The target was the single-strand binding protein of Kairosalinivirus, a member of a protein family that coats exposed single-stranded DNA. Its partner was a designed minibinder of 90 residues. Everything said here about structure or binding is the output of a predictive model, not the result of an experiment.

Target sequence: MSVSYHEAQIRLRGNIANIDTKTVNGGLKITEVRLAADVGEWNSDEEEEEIRTEWFDLTFFGGAAKYIEQGAETGDKLSVTAKPKTSSWEDDDGNTQYSREWVYDNGDMYIISSGDGGGRSPEDRLEDEASTSRRSGGGGSSSSNDEPDDDLPF

Starting binder sequence: GDVLIGFVNIPVFKNEEDPDEEGEGYNAMIYRRDGRVVAYIYRFRVNKEGYEVDEVFVERVEVPLRDSVEESRRAAIEAARRAVERILAQ

Modelled complex:
Amino acid sequence: MSVSYHEAQIRLRGNIANIDTKTVNGGLKITEVRLAADVGEWNSDEEEEEIRTEWFDLTFFGGAAKYIEQGAETGDKLSVTAKPKTSSWEDDDGNTQYSREWVYDNGDMYIISSGDGGGRSPEDRLEDEASTSRRSGGGGSSSSNDEPDDDLPF
Amino acid sequence: GDVLIGFVNIPVFKNEEDPDEEGEGYNAMIYRRDGRVVAYIYRFRVNKEGYEVDEVFVERVEVPLRDSVEESRRAAIEAARRAVERILAQ
């Protein structure tokens, strides 16, 4: 974000209920996702946490849209940070209408597939490998100009 | 092969005084492979309508796996951000 004083964003983890991708002028991809996220609230009368579901309309552009299109299906979990966008228009009766959407912001985003037939989530498999590689120790990075071999997002 | 485990958008330039001037930024696709974490870095420009266009591959960076997938993802993102800083300093 380039606005140094003001900030409005939301961090979400939830289930994808719907995905719709379209391509517009110049090959720009737009992916729209309807996300269901559970919210816990303490009920002091029952001394328990109660769960309600909140719904969010998410919009992704460009590379993020391709990531979702290529990596996600309905039913998958999504972790994302988004910013609010409110749109308005006048209907046929002259009344102003409003809608709220959430536009992907910068930061971490990832998908957890619900349909992995291997029985382990990608995160579980990654953590297993991290445990086995931990004794090697040492952090570091390397870089090269090699591009991926398969047809990945740009 | 590689397992897709994350994504990050890294905006770089926005002229707040001229909203019609186009911007630029970078996307990184994060993968796990054979004991390492790989970030593929792409550059894009932001047109006057605010959309990412003309995305091209720029650089690949690798880091060792960490103790968790979340730490691994964050390490790859940090490496990608440093690579972007290097590219911009050129």

The starting design laid its first strand along the target and supported it with neighboring strands and one helix. Phe7, in binder strand 1, sat at the center, against target residues Gly63, Ala64, Tyr67, Tyr104 and Met109, and its backbone hydrogen-bonded with the backbone of Met109. Around it, binder Leu4 and Met29 rested on target Tyr67, Val8 on Gly107, and Asn9 and Pro11 on Asn106. Binder Tyr42 met target Pro153 and Phe154, while binder Tyr51 covered target Leu28 and Phe61. Beside Tyr51, the side chain of binder Glu52 hydrogen-bonded to the backbone of target Gly63. On the helix, binder Arg73 formed a salt bridge with target Glu123, and Val69 and Ile77 added nonpolar contacts. One blemish was visible: binder Arg32 lay near target Arg125, like charge facing like.

### Variant 1: Y40F

The first substitution, Y40F, fell in binder strand 3. Tyr40 had no steady contact with the target, and the change removed only its hydroxyl group, leaving the aromatic ring.

Predicted binding was essentially unchanged, so the starting design remained the working design. Phe40 found no steady target contact either, which probably explains why so little happened.

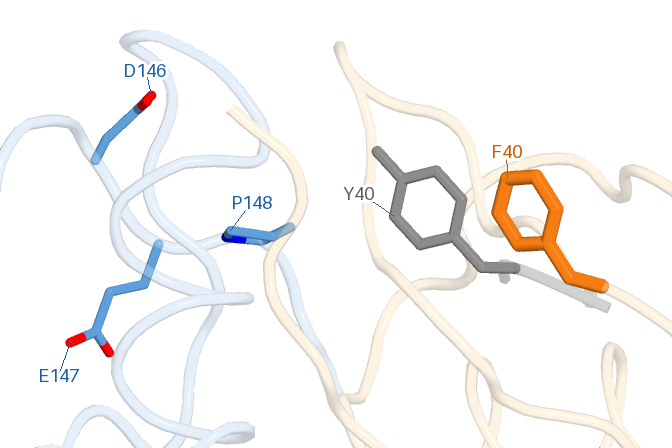
Y40F in close-up, with the old side chain in gray, the new one in orange and target residues Asp146, Glu147 and Pro148 in blue. Here and below, any dashes link polar atoms that lie close in one sampled model; the text counts only contacts that most of the models share.

### Variant 2: N27Q, E52S and P64Q

Three substitutions were made together in the starting design. N27Q changed a strand 2 residue that only grazed target Gly63. E52S replaced the strand 4 glutamate whose side chain hydrogen-bonded to the backbone of Gly63. P64Q altered a strand 5 residue with no steady contact.

The variant scored about level with the working design, which was kept. Ser52 made only light contact with target Leu28 and Gly62, and the Glu52 hydrogen bond was gone. However, the side chain of binder Glu55 now bonded to the same Gly63 backbone, and that of Asn9 to the backbone of target Asp105. These gains may have offset the loss, though the three changes cannot be separated.

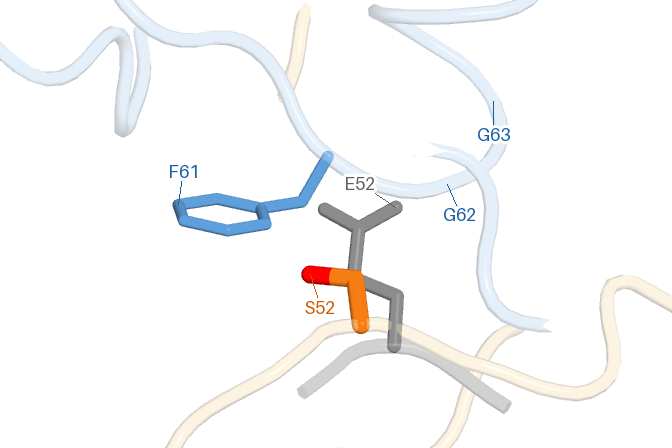
E52S in close-up, with target residues Phe61, Gly62 and Gly63.

### Variant 3: N15D

N15D put a negative charge on a binder loop, at a residue without steady target contact.

The prediction placed this variant level with the working design, which again stayed as it was. Asp15 also stood clear of the target. Binder Ile5 gained contact with target Leu126, but with no visible benefit.

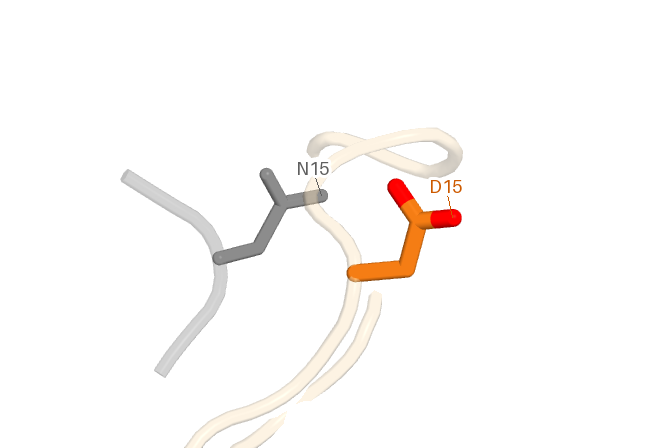
N15D in close-up, with the old binder laid onto the new pose and no target residue near enough to be drawn.

### Variant 4: L4P, V8I and Y40F

This variant combined two strand 1 substitutions, L4P and V8I, with a second appearance of Y40F, all in the starting design. Leu4 had rested on target Tyr67 and Val8 on target Gly107, while Tyr40 still lacked a steady contact.

The trio came out ahead in the prediction and became the working design. The binder shifted on the target. Pro4 touched Tyr67 and Gly71, Ile8 reached Asp108 as well as Gly107, and Phe40 now met Pro122 and Glu123. The backbones of binder Ile5 and Ile30 both gained hydrogen bonds to Tyr67, and Met29 reached Gly63. The wider contact probably helped, but no single substitution can claim the credit; Y40F alone had made little difference in the starting design.

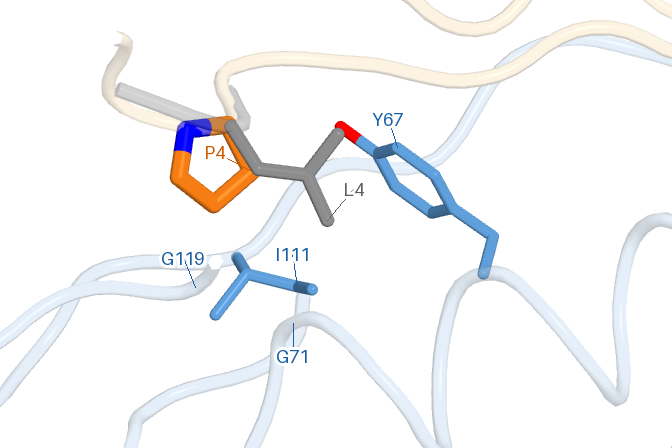
L4P in close-up, with the old binder laid onto the new pose and target residues Tyr67, Gly71, Ile111 and Gly119.

### Variant 5: E52P

E52P returned to strand 4, now as a lone substitution in the updated working design. Glu52 lay against target Gly62, and its side chain hydrogen-bonded to the backbone of Gly63.

Predicted binding was greatly improved, and Pro52 was carried forward. The new residue gave up that hydrogen bond and settled against target Phe61. The binder shifted too: Tyr51 also pressed on Phe61, Phe40 reached target Leu152, and the side chain of Asn9 bonded to the backbone of Asp105. A likely reason is that a nonpolar proline suits the aromatic face of Phe61 better than a charged glutamate does.

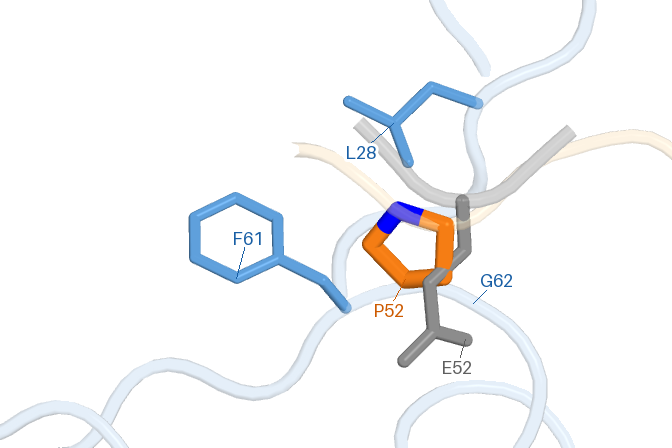
E52P in close-up, with the old binder laid onto the new pose and target residues Leu28, Phe61 and Gly62.

### Variant 6: D2E, P4E and G6F

Three substitutions changed the start of the binder. D2E lengthened an acidic side chain in a loop without steady contact. P4E replaced the proline resting on target Tyr67 and Gly71. G6F put a large aromatic side chain on a glycine whose backbone hydrogen-bonded to Tyr67.

This variant scored far below the working design, which was retained. The model no longer settled on a trustworthy arrangement of the two proteins, so the new side chains cannot be assigned contacts. Placing a charge at position 4 and bulk at position 6 may both have disturbed strand 1, but their shares are unknown.

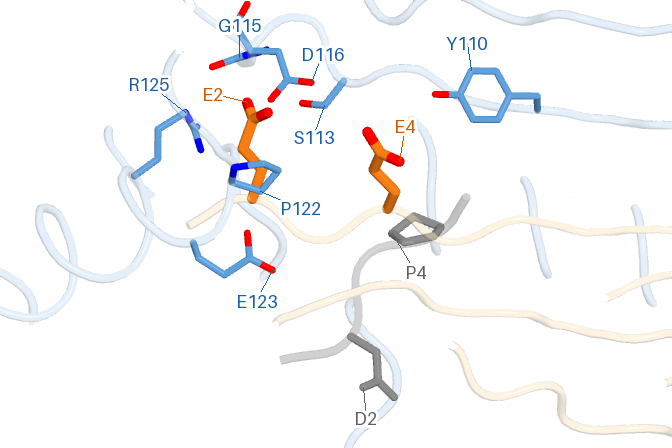
D2E and P4E in close-up, with the variant laid onto the earlier design's pose and target residues Tyr110, Ser113, Gly115, Asp116, Pro122, Glu123 and Arg125.

### Variant 7: P4E, P52E and I77V

Here P4E was tried again in the working design, joined by P52E, which restored the original glutamate beside target Phe61, and I77V, which trimmed a helix residue resting on target Asp108.

The variant came out far behind in the prediction, and the working design stood. Once more the modelled complex was too uncertain for contacts to be read. The result is consistent with a poor fit for glutamate at two nonpolar contact points, although the substitutions were not tested separately here.

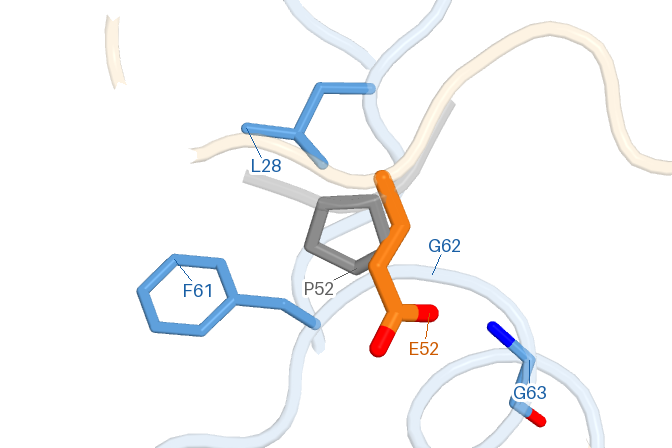
P52E in close-up, with the variant laid onto the earlier design's pose and target residues Leu28, Phe61, Gly62 and Gly63.

### Variant 8: N27S

N27S shortened a polar side chain in strand 2. Asn27 had made only slight contact with target Gly63.

Predicted binding was improved, and Ser27 joined the working design. Ser27 itself had no steady target contact, so any benefit was probably indirect. With a shift in the pose, binder Arg33 formed a salt bridge with target Asp151, and Glu55 lay against Gly62 and Gly63. Why this one change should have brought about that shift is not clear from the contacts.

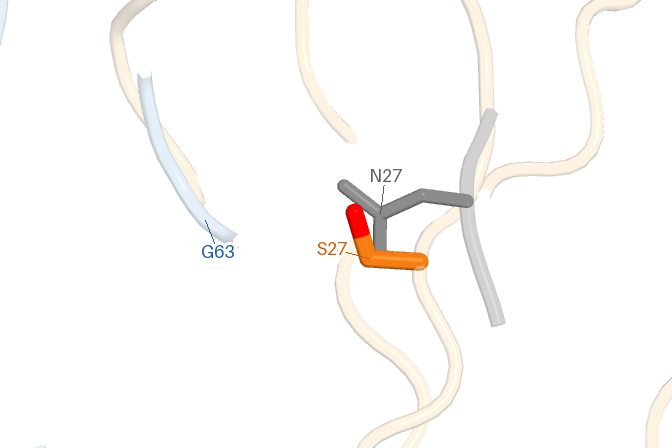
N27S in close-up, with target residue Gly63.

### Variant 9: M29N, F44Y and R74L

M29N replaced a strand 2 methionine that touched target Gly63, Tyr67, Pro153 and Phe154. F44Y, in strand 3, and R74L, on the helix, changed residues without steady contacts.

The variant ranked about equal to the working design, so none of the three was adopted. Asn29 kept its contacts with Tyr67, Pro153 and Phe154 but lost Gly63. Tyr44 and Leu74 only brushed Asn106 and Asp108. Elsewhere, the backbone of binder Asn9 bonded with that of Asn106, and Arg73 formed a salt bridge with Asp108. Those additions may have balanced the less nonpolar contact at position 29.

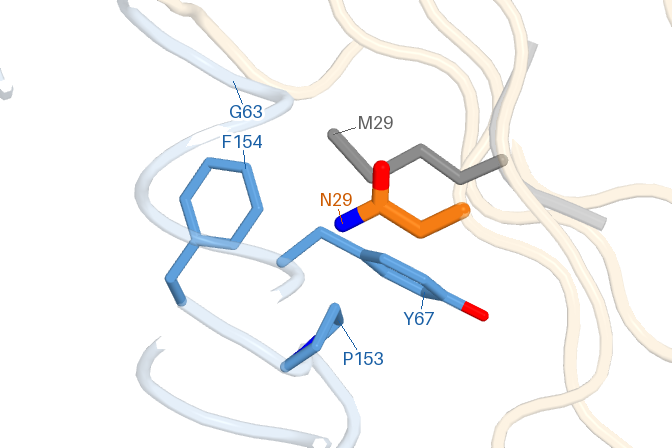
M29N in close-up, with target residues Gly63, Tyr67, Pro153 and Phe154.

### Variant 10: R74L

R74L was then made alone, exchanging a charged helix residue without steady contact for a nonpolar one.

There was no meaningful change in predicted binding, and Arg74 stayed. Leu74 lightly touched target Asp108, while neighboring Arg73 again formed a salt bridge with it. Neither contact moved the prediction appreciably.

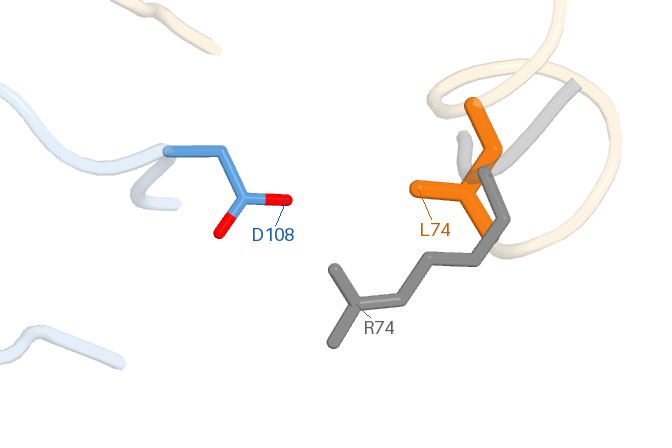
R74L in close-up, with target residue Asp108.

### Variant 11: I5R

I5R placed a long, positively charged side chain in strand 1. The backbone of Ile5 had hydrogen-bonded to target Tyr67.

The variant scored below the working design, which was left unchanged. Arg5 kept that backbone bond and its side chain reached target Leu126, but the binder shifted and the backbone bond from Ile30 to Tyr67 disappeared. Losing that bond may have cost more than the new contact returned.

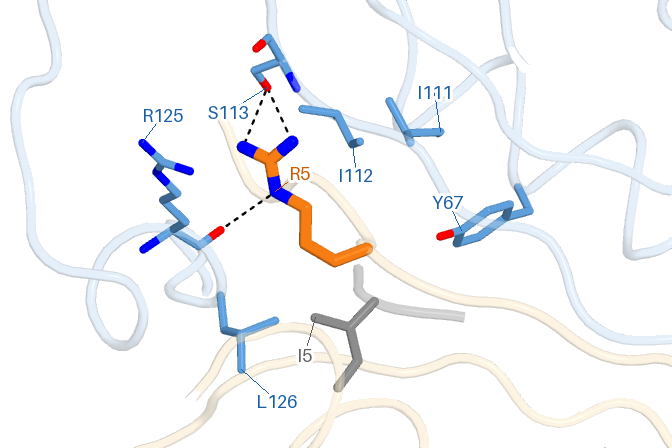
I5R in close-up, with target residues Tyr67, Ile111, Ile112, Ser113, Arg125 and Leu126.

### Variant 12: N15D

N15D was tested again, this time in the improved working design. Asn15 still had no steady contact with the target.

Predicted binding was much the same, and Asn15 was kept. The pose shifted, but Asp15 remained away from the target. An added charge with no partner in reach would be expected to matter little.

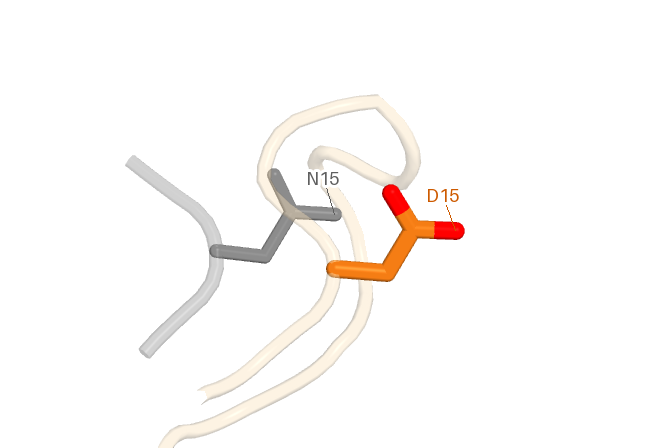
N15D in close-up, with the old binder laid onto the new pose and no target residue near enough to be drawn.

### Variant 13: I8L, P52I and V69A

Three nonpolar residues were exchanged for other nonpolar ones. Ile8 had rested on target Asp108, Pro52 on Phe61, and helix residue Val69 on Glu123 and Leu126.

The combination fell far behind the working design in the prediction and was dropped. Leu8 touched Gly107 and Asp108, but Ile52 met Gly62 instead of Phe61, and Ala69 had no steady contact. The shifted pose also lost the salt bridge between binder Arg33 and target Asp151. Nonpolar character alone evidently did not secure the interface, though which substitution did the most harm cannot be told.

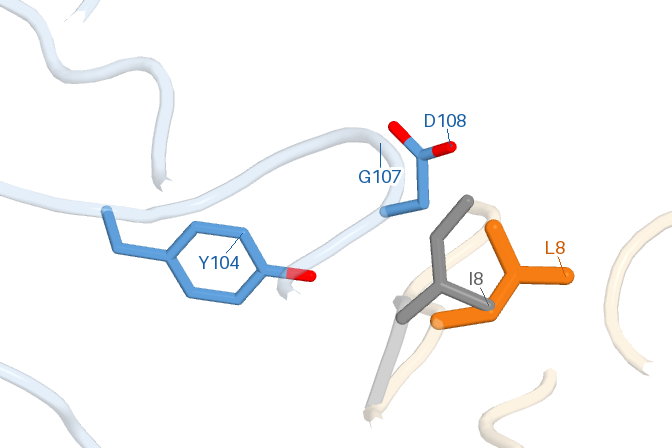
I8L in close-up, with the old binder laid onto the new pose and target residues Tyr104, Gly107 and Asp108.

### Variant 14: D2N, I8N and M29K

D2N removed a negative charge from a loop residue that grazed target Asp151. I8N placed a polar side chain over Asp108, and M29K put a positive charge where methionine had met Gly63, Tyr67, Pro153 and Phe154.

The variant scored far below the working design, which was kept. Asn8 did gain a hydrogen bond to Asp108, and Lys29 held on to Gly63, Tyr67 and Phe154, but not Pro153. Binder Tyr42 also lost Pro153, and Glu55 lost Gly62 and Gly63. The reduced nonpolar contact may have outweighed the new hydrogen bond, but the three changes remain entangled.

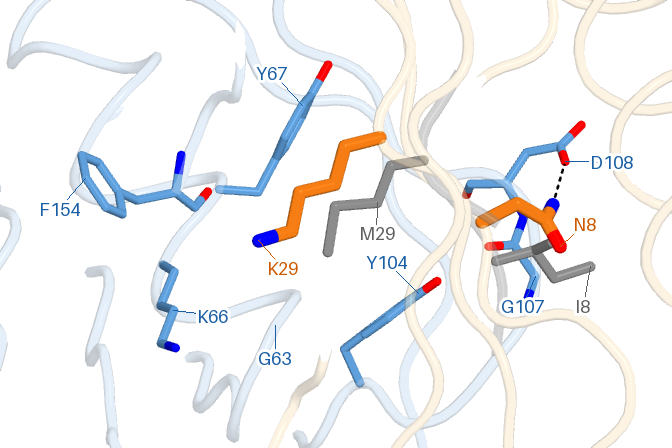
M29K and I8N in close-up, with target residues Gly63, Lys66, Tyr67, Tyr104, Gly107, Asp108 and Phe154.

### Variant 15: E16P

E16P exchanged a charged loop residue for proline. Glu16 had no steady target contact.

The variant and the working design were nearly indistinguishable in the prediction, and Glu16 stayed. Pro16 did not reach the target either, in keeping with a position outside the interface.

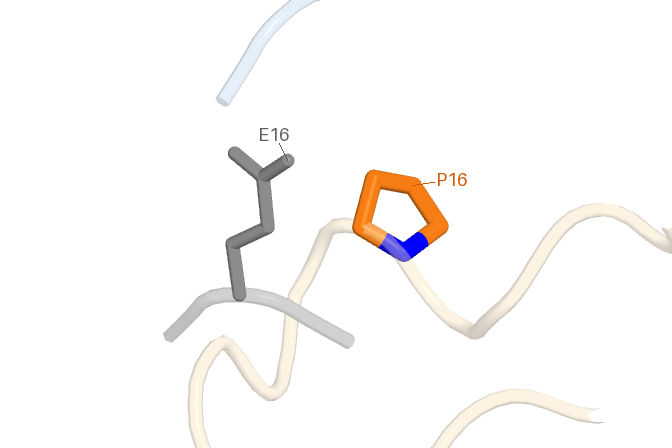
E16P in close-up, with the old binder laid onto the new pose and no target residue near enough to be drawn.

### The best design and what this target wants

The best design overall was the working design reached with N27S. It carried L4P, V8I, N27S, Y40F and E52P, and its predicted binding was far better than that of the starting design.

Best binder sequence: GDVPIGFINIPVFKNEEDPDEEGEGYSAMIYRRDGRVVAFIYRFRVNKEGYPVDEVFVERVEVPLRDSVEESRRAAIEAARRAVERILAQ

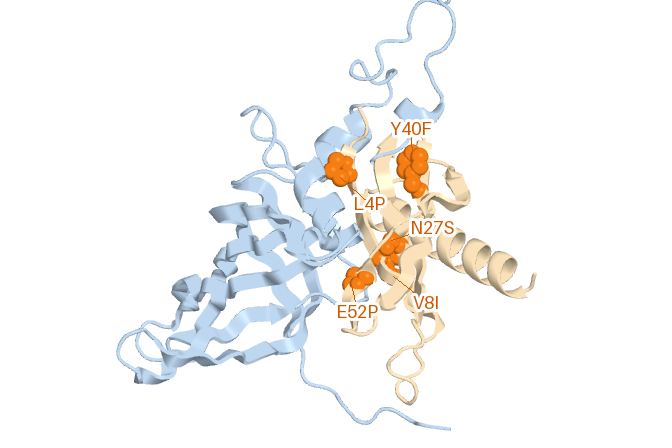
The whole complex of the best design, with the target in pale blue, the binder in pale orange and the side chains that differ from the start as orange spheres.

The predictions favor a binder that lays strand 1 across target Tyr67 and keeps a broad nonpolar surface around it. Phe7 was the constant center of that strand, although it was never varied. Position 4 suited proline, and both variants with glutamate there fared far worse, always alongside other changes. Position 5 favored isoleucine over arginine, a comparison made in isolation. Gly6 is best left alone, since its backbone bonds to Tyr67 and the one variant that replaced it failed badly, again in company. At position 8, isoleucine belonged to the best design, while leucine and asparagine appeared only in poorly ranked combinations.

The clearest single lesson concerned position 52, where proline against target Phe61 was strongly favored over glutamate. Nearby, aromatic Tyr51 covered Leu28 and Phe61, and aromatic residues at 40 and 42 met the target's end around Leu152, Pro153 and Phe154. Met29 also served this nonpolar region, though asparagine there was tolerated in one combination. Serine at position 27 was favored over asparagine, for reasons the contacts leave open.

Charge appeared most useful where it had an opposite partner: binder Arg33 and Arg60 with target Asp151, Arg32 with Glu129, and Glu55 with Lys66. These pairings were seen in the best design but not tested by substitution. What the predictions advise against is arginine at position 5 and glutamate at position 52, and, with less certainty, glutamate at position 4. Changes at 15, 16 and 74, each tested alone, made little difference, so effort is better spent on the residues that face the target.